Replacing side chains on a minibinder for a PucR helix-turn-helix domain

The binder covers a largely helical surface of its target, a PucR C-terminal helix-turn-helix domain-containing protein from Actinomycetes. Hydrophobic side chains line this surface, with lysine and arginine along its borders.

Target: MRLTSRCPHGATSFEDLGVIRVLDTGDGGAKLRRFVRDWLGPLLDYDTHNRSHLVRTLSHHLDCGGNYDHTAAALVIHRSTLRYRLQRIREISGLDLAEAGNRLNLHVATRAWRILDGPQGRT

Starting 65-residue binder: QSPEERAEDAFLMYLMTEALIQEIRREGKGEAEAIEKKFAAPYKFLSPETRRRFRELIREILRRA

In silico complex, binder last:
């Protein structure tokens, strides 16, 4: 079994170029932030209230294509912890992760969230 | 459409494209119209022009896959 970082978000020049700067100025990023709230709001609220990391967990899981071993390795947690968190994610969001549309929309939302609220995002 | 809105559209399109490629790898190809419907939520934030461009992109990706 391979423990790898092959599921990183990826350091793309897109994130380091003017697109990110434009999104962070003035009213930039408003519709992206609304989209993120629409899809991740319940999970973000839960994480804030409970000081947990469900959205981050979901983000890595989707980046890893749903591979449990790769996700657990990327997060540096046991598979059992990952399984528990994913069950909580389904319960809190009410979304079925086996549904491809949900996976696609959540993937877009978590990557947008990472850019808007990551190291360069607002606190 | 302002420069900021174009940047948001471009960023969403980039993310949608990455997610689509990964989903095709996971589930295999599908019909372009069915794929478009799966992106319904981010679509409502895109300009009509960007929506047309993404539909064309879906078809191109499916032809190459």
């Amino acid at each position: 079994m391979r423990l790898t970082s092959r599921c990183p978000h990826g350091a793309t020049s897109f994130e380091d170029l003017g697109v990110i700067r434009v999104l962070d100025t003035g009213d930039g990023g408003a519709k992206l932030r609304r989209f993120v709230r629409d899809w991740l709001g319940p999970l973000l609220d839960y994480d804030t209230h409970n000081r947990s990391h469900l959205v981050r967990t979901l983000s890595h899981h989707l980046d890893c294509g749903g591979n449990y071993d790769h996700t657990a390795a990327a997060l540096v947690i046991h598979r059992s912890t990952l399984r528990y968190r994913l069950q909580r994610i389904r319960e809190i969001s009410g979304l079925d992760l086996a549904e491809a549309g949900n996976r696609l929309n959540l993937h877009v939302a978590t990557r947008a969230w990472r850019i808007l609220d990551g190291p360069q995002g607002r606190t | 459409q302002s420069p900021e809105e174009r940047a948001e559209d471009a960023f969403l399109m980039y993310l949608m494209t990455e997610a689509l490629i990964q989903e095709i790898r996971r589930e295999g190809k599908g019909e372009a119209e069915a794929i478009e419907k799966k992106f319904a939520a981010p679509y409502k934030f895109l300009s009509p022009e960007t929506r047309r461009r993404f539909r064309e992109l879906i078809r191109e990706i499916l032809r190459r896959a």

All structures are computed, and each effect comes from comparing predicted interfaces, with nothing measured. Every mutant is built on the template, the best design so far, and judged against it. Replacements always refer to the binder.

1. The first mutant combines E23K, F39H and F45E. Binder E23 forms a salt bridge with target R103, F39 touches target L104, and F45 lies against target K31, R34 and F35. Assessed against the target, it shows a large predicted loss in affinity. No reliable placement emerges, but putting lysine beside arginine and making hydrophobic contacts polar could both be costly.

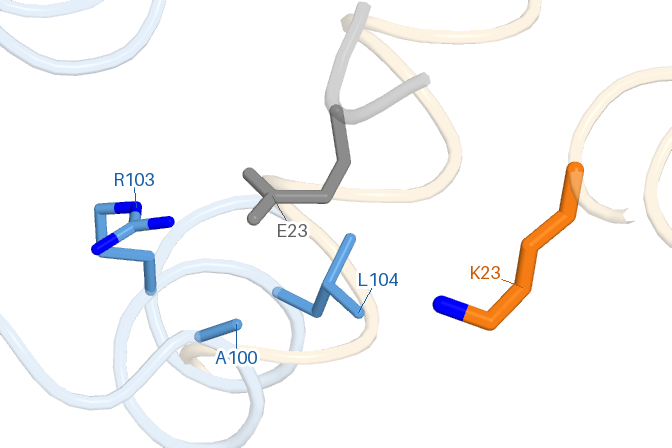
E23K on the template's pose near target A100, R103 and L104, with the old side chain gray, the new orange and target residues blue. In every panel, a dashed line is a polar contact in that particular model; only those that persist from model to model count as bonds in the text.

2. K38L and F45Y alter helix 2, where binder K38 rests on target A100, G101 and L104, and F45 on target K31, R34 and F35. Should the binder carry both, its predicted affinity holds about steady. Those contacts persist, and the tyrosine adds a hydrogen bond to target D38, without evident net benefit. The template stays.

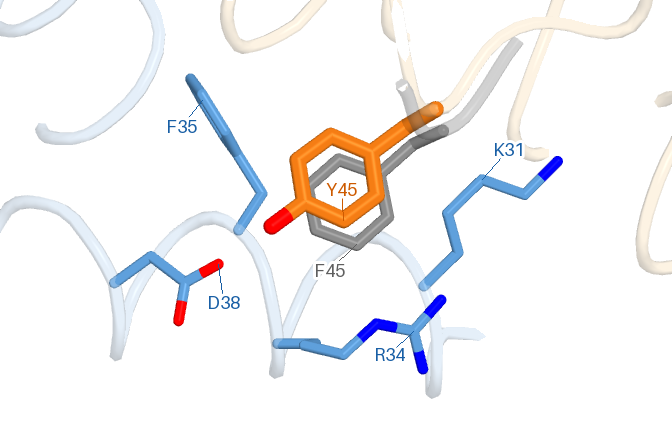
F45Y with target K31, R34, F35 and D38.

3. L12F and F39M replace a leucine touching target L32 and a phenylalanine touching target L104. The pair is likely an improvement and becomes the template. Binder F12 reaches target K31, L32, F35 and V108, while M39 keeps the old contact. The ring plausibly fills a hydrophobic space better, though neither replacement is tested alone.

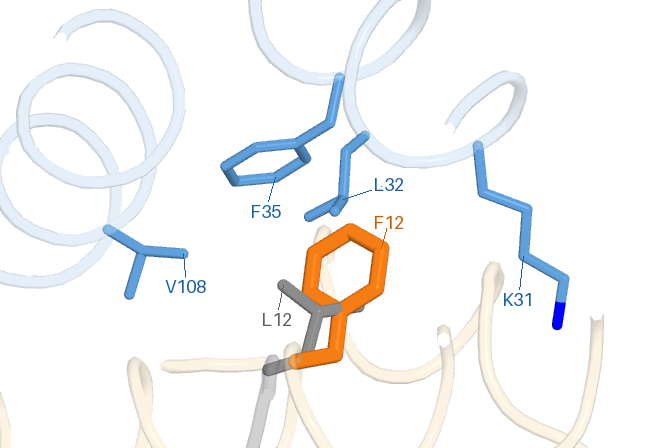
L12F with target K31, L32, F35 and V108.

4. Q22A removes a helix 1 glutamine that hydrogen-bonds to the backbone of target L62 and D63 and touches target H107. The predicted consequence is strengthened binding, and the replacement is kept. Alanine merely grazes target H107, so contacts do not explain the gain; its preference for helices may contribute.

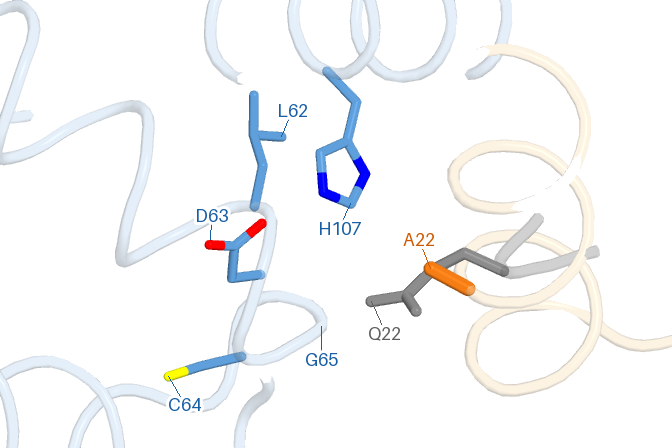
Q22A with target L62, D63, G65 and H107.

5. F11L, Y14R and E18D all sit in helix 1. Binder F11 touches target F14, L23, L32 and I115, binder Y14 touches target F14, and E18 pairs with target R111. Following these replacements, the complex shows improved binding in the model, and all are carried forward. Binder L11 meets target V19, L32 and I115, R14 brushes target D16, and D18 keeps the salt bridge. Leucine may fit this hydrophobic patch better, but the credit cannot be divided.

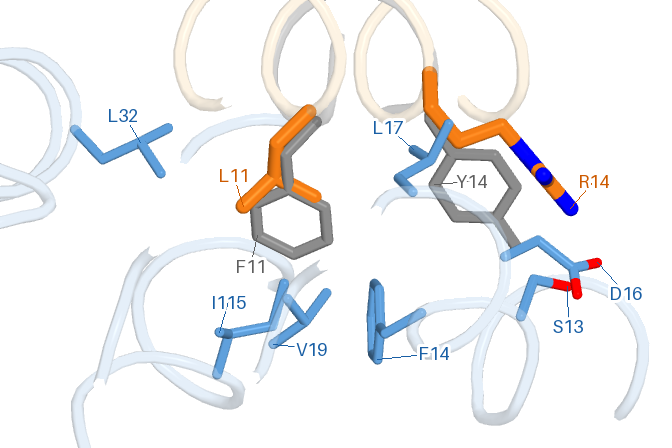
F11L and Y14R with target F14, D16, V19, L32 and I115.

6. E4A trims a glutamate near the start of helix 1 that only skims target T25. This mutant is likely a looser binder than the template and is set aside. Alanine lightly brushes target V22, L23 and G28, and such faint contacts offer no clear explanation.

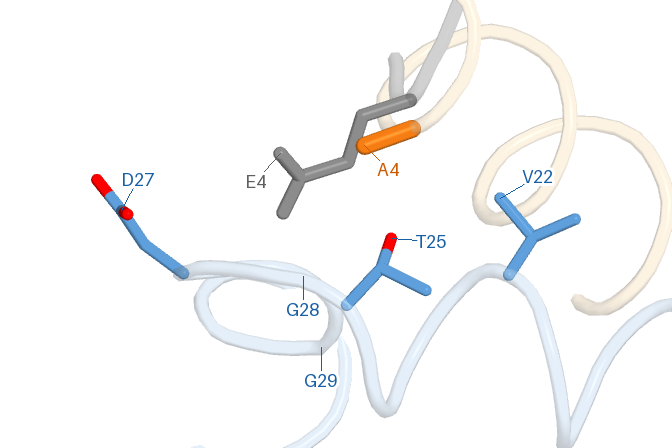
E4A with target V22, T25 and G28.

7. E27A removes a helix 1 glutamate that forms a salt bridge with target R103. Against the target, the mutant shows a predicted loss in affinity. Alanine finds no lasting partner, and binder E23 and K38 shed some packing. Binder E31 now pairs with target R103, but apparently cannot make up for the original bridge.

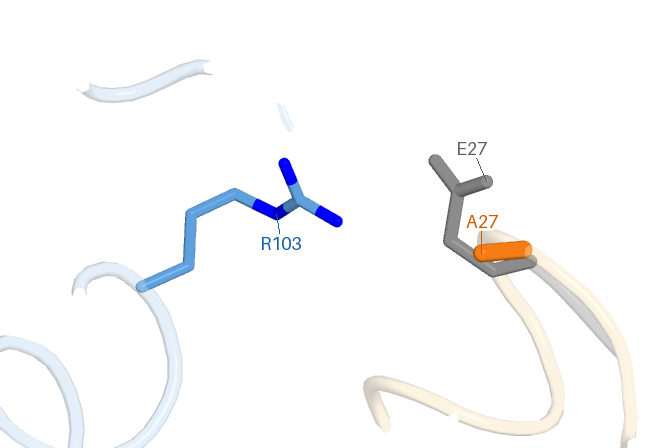
E27A with target R103.

8. The next mutant carries E23Y, K38Q, M39L and F45Y. Binder E23 pairs with target R103, K38 covers target A100, G101 and L104, M39 grazes target L104 and V108, and F45 lies on target K31, R34 and F35. With these replacements, affinity is expected to fall. Binder L39 touches target L104 and Y45 bonds to target D38, but Y23 forfeits the salt bridge and Q38 packs less widely. Those losses probably outweigh the additions.

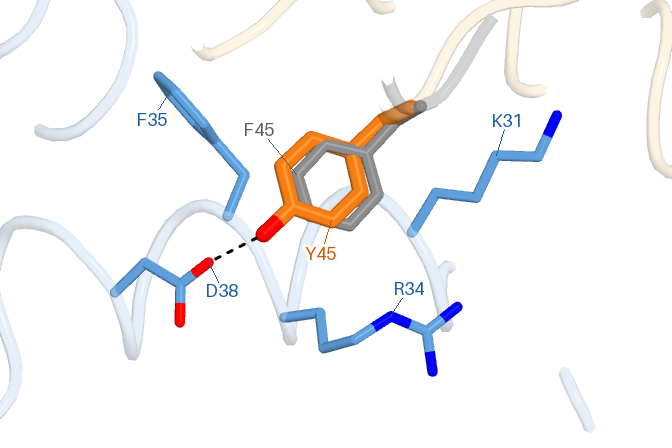
F45Y with target K31, R34, F35 and D38.

9. R26W and A41P change one residue in each helix. Binder R26 touches target G65 and sits close to the like charge of target R103, while A41 touches target W39. The pair is likely a major setback. Tryptophan spreads over target L62, G65, G66 and R103, and proline retains the alanine's contact. Contacts do not account for the loss, but proline may strain helix 2.

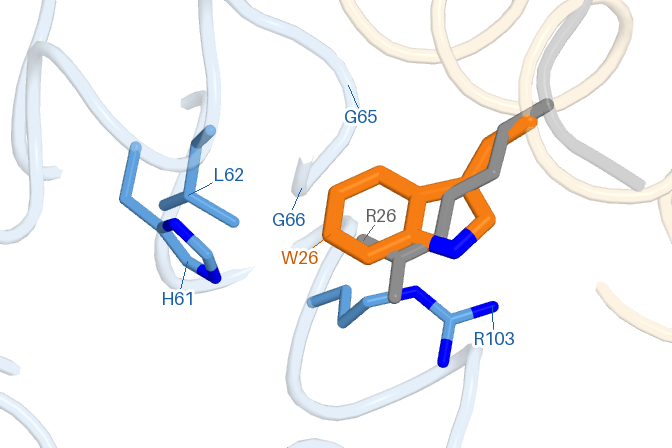
R26W with target L62, G65, G66 and R103.

10. E4A, D18E and R26W come together. Binder E4 skims target T25, D18 pairs with target R111, and R26 lies against target G65 and R103. The computed consequence is weakened binding. Binder A4 has no lasting contact, E18 preserves the bridge, and W26 again extends to target L62 and G66. E4A is unfavorable alone and may contribute, as may the longer acid.

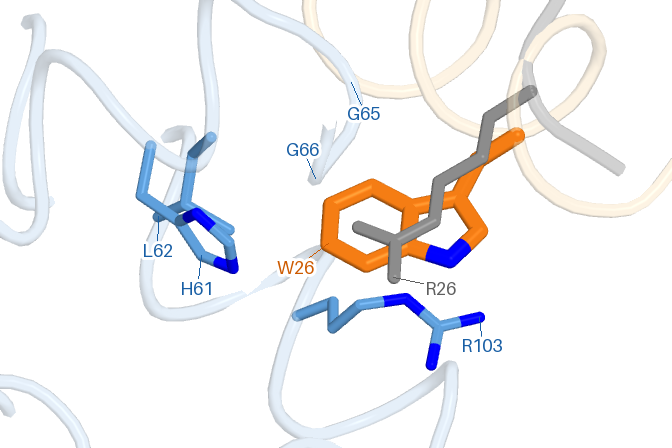
R26W beside target H61, L62, G65, G66 and R103.

11. L11V, F12L, A19P and F45Y alter the hydrophobic face. Binder L11 touches target V19, L32 and I115, F12 and F45 share target K31 and F35, and A19 meets target H107. Following these replacements, the complex shows severely impaired predicted binding. Its arrangement is too uncertain to read contacts from. Smaller side chains could leave gaps, and proline could break helix 1.

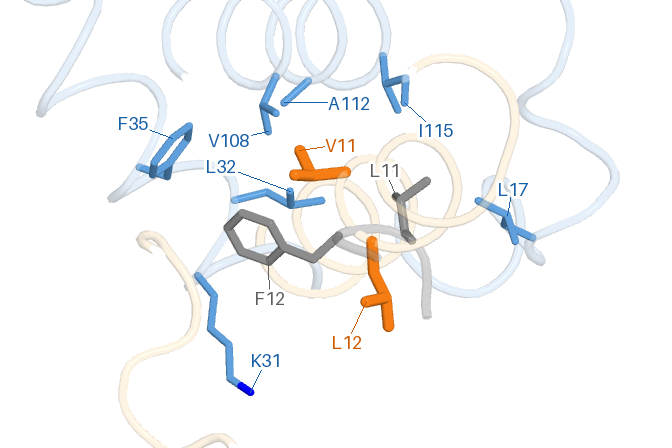
F12L and L11V on the template's pose near target L32, F35, V108 and I115.

12. E8F, L11V and R14Y run along helix 1. Binder E8 hydrogen-bonds to the backbone of target A30, K31 and L32, L11 sits among target V19, L32 and I115, and R14 brushes target D16. The mutant likely binds far more loosely than the template. Binder F8 cannot make those bonds, V11 retains only target V19, and D9 loses its bridge to target K31. Binder Y14 reaches target L3 and F14, apparently too little to compensate.

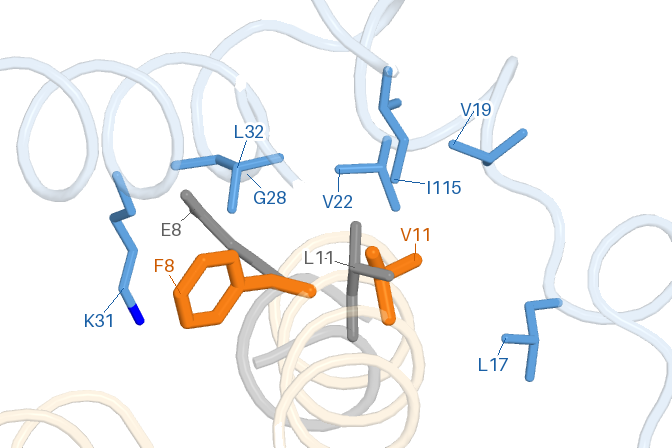
E8F and L11V with target V19, G28, K31, L32 and I115.

13. E8M, L11F and R14K revisit the same binder residues, with their bonds to the target's A30–L32 backbone, hydrophobic packing and faint contact with target D16, respectively. The result against the target is a large predicted loss in affinity. Binder F11 and K14 both touch target F14, but M8 meets only target L23. The missing backbone bonds, shared with the previous mutant, suggest that glutamate anchors this end of the helix.

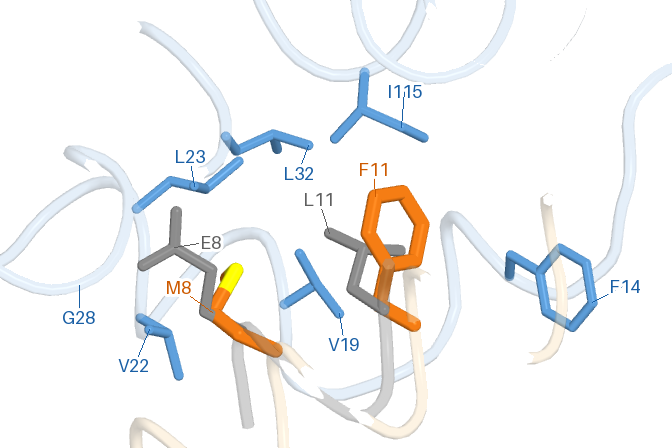
E8M and L11F with target F14, V19, L23, L32 and I115.

14. E4A and R26W are joined by E31T in the loop and Y43I in helix 2. Binder E4 skims target T25, R26 lies against target G65 and R103, and E31 and Y43 have no lasting target contact. Should the binder carry all four, its affinity is predicted to rise, making this the template. Binder W26 covers target L62, G65, G66 and R103 without charge repulsion, and M16 gains target V108. Yet E4A and R26W also appear together in mutant 10. Binder T31 and I43 stay off the target, so they may help indirectly through the fold; keeping D18 may also matter.

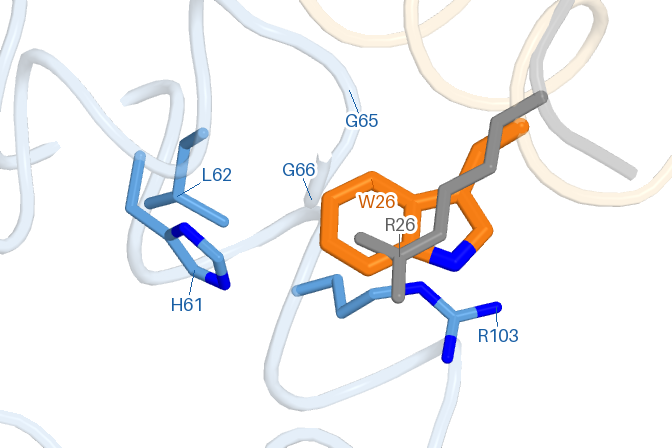
R26W with target H61, L62, G65, G66 and R103.

15. D9Y and R14I replace an aspartate paired with target K31 and an arginine now hydrogen-bonded to target S13. Together they are likely a severe setback. The model cannot place this mutant with confidence. Neither new side chain can reproduce the old polar interaction, a plausible cause.

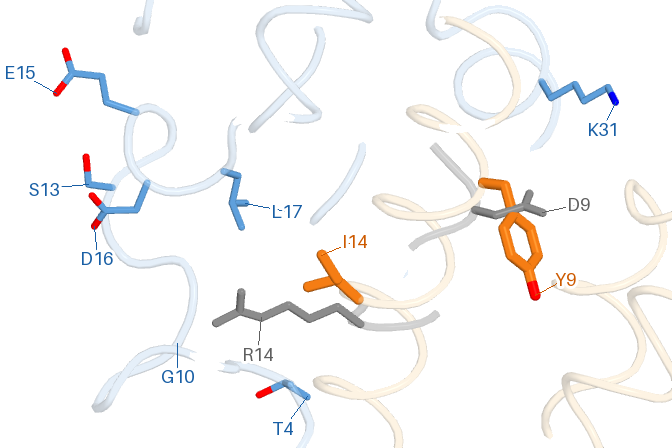
R14I and D9Y with target S13, D16 and K31.

16. F12Y, A19L, E27R and L46Y are combined. Binder F12 nestles among target K31, L32, F35 and V108, A19 touches target H107, E27 pairs with target R103, and L46, in a loop, grazes target K31. The predicted consequence is greatly weakened binding. No dependable complex emerges. A buried hydroxyl, crowding at position 19 and arginine facing arginine are all possible causes.

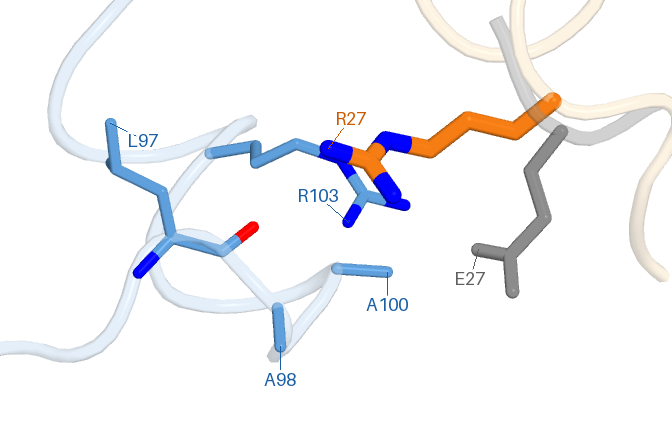
E27R on the template's pose near target A100 and R103.

Mutant 14 is the best design, predicted to bind far better than the start, with a confidently modelled interface. It carries E4A, F11L, L12F, Y14R, E18D, Q22A, R26W, E31T, F39M and Y43I.

Final sequence: QSPAERAEDALFMRLMTDALIAEIRWEGKGTAEAIEKKMAAPIKFLSPETRRRFRELIREILRRA

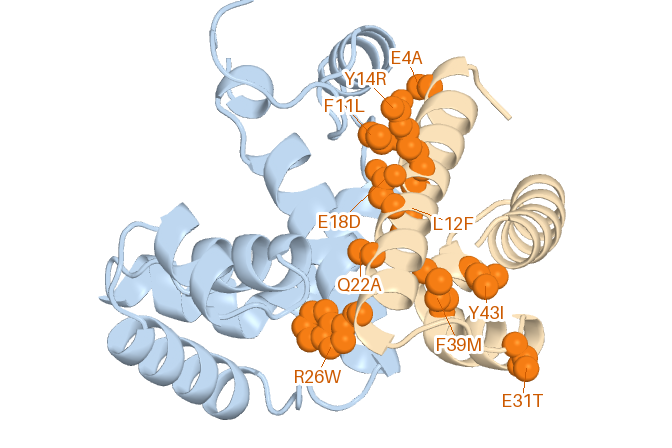
The final complex, with the target pale blue, the binder pale orange and side chains that differ from the start as orange spheres.

The predictions favor a hydrophobic center on the binder: L11, F12 and L15 over target L32, F35, V108 and I115, supported by M39 against target L104 and an aromatic residue at position 45. Around it they favor acids, with binder E8 bonding to the target's A30–L32 backbone, D9 facing target K31, D18 facing target R111, and E23 and E27 facing target R103. Alanine suits binder position 22 and is retained at 19, while R14 and W26 succeed only as parts of combinations. The models disfavor removing the acid at position 27 and, on evidence from combined replacements, losing the other acidic anchors, shrinking position 11 to valine, adding positive charge near target R103 or introducing proline into either helix. Extra contacts alone do not ensure tighter predicted binding.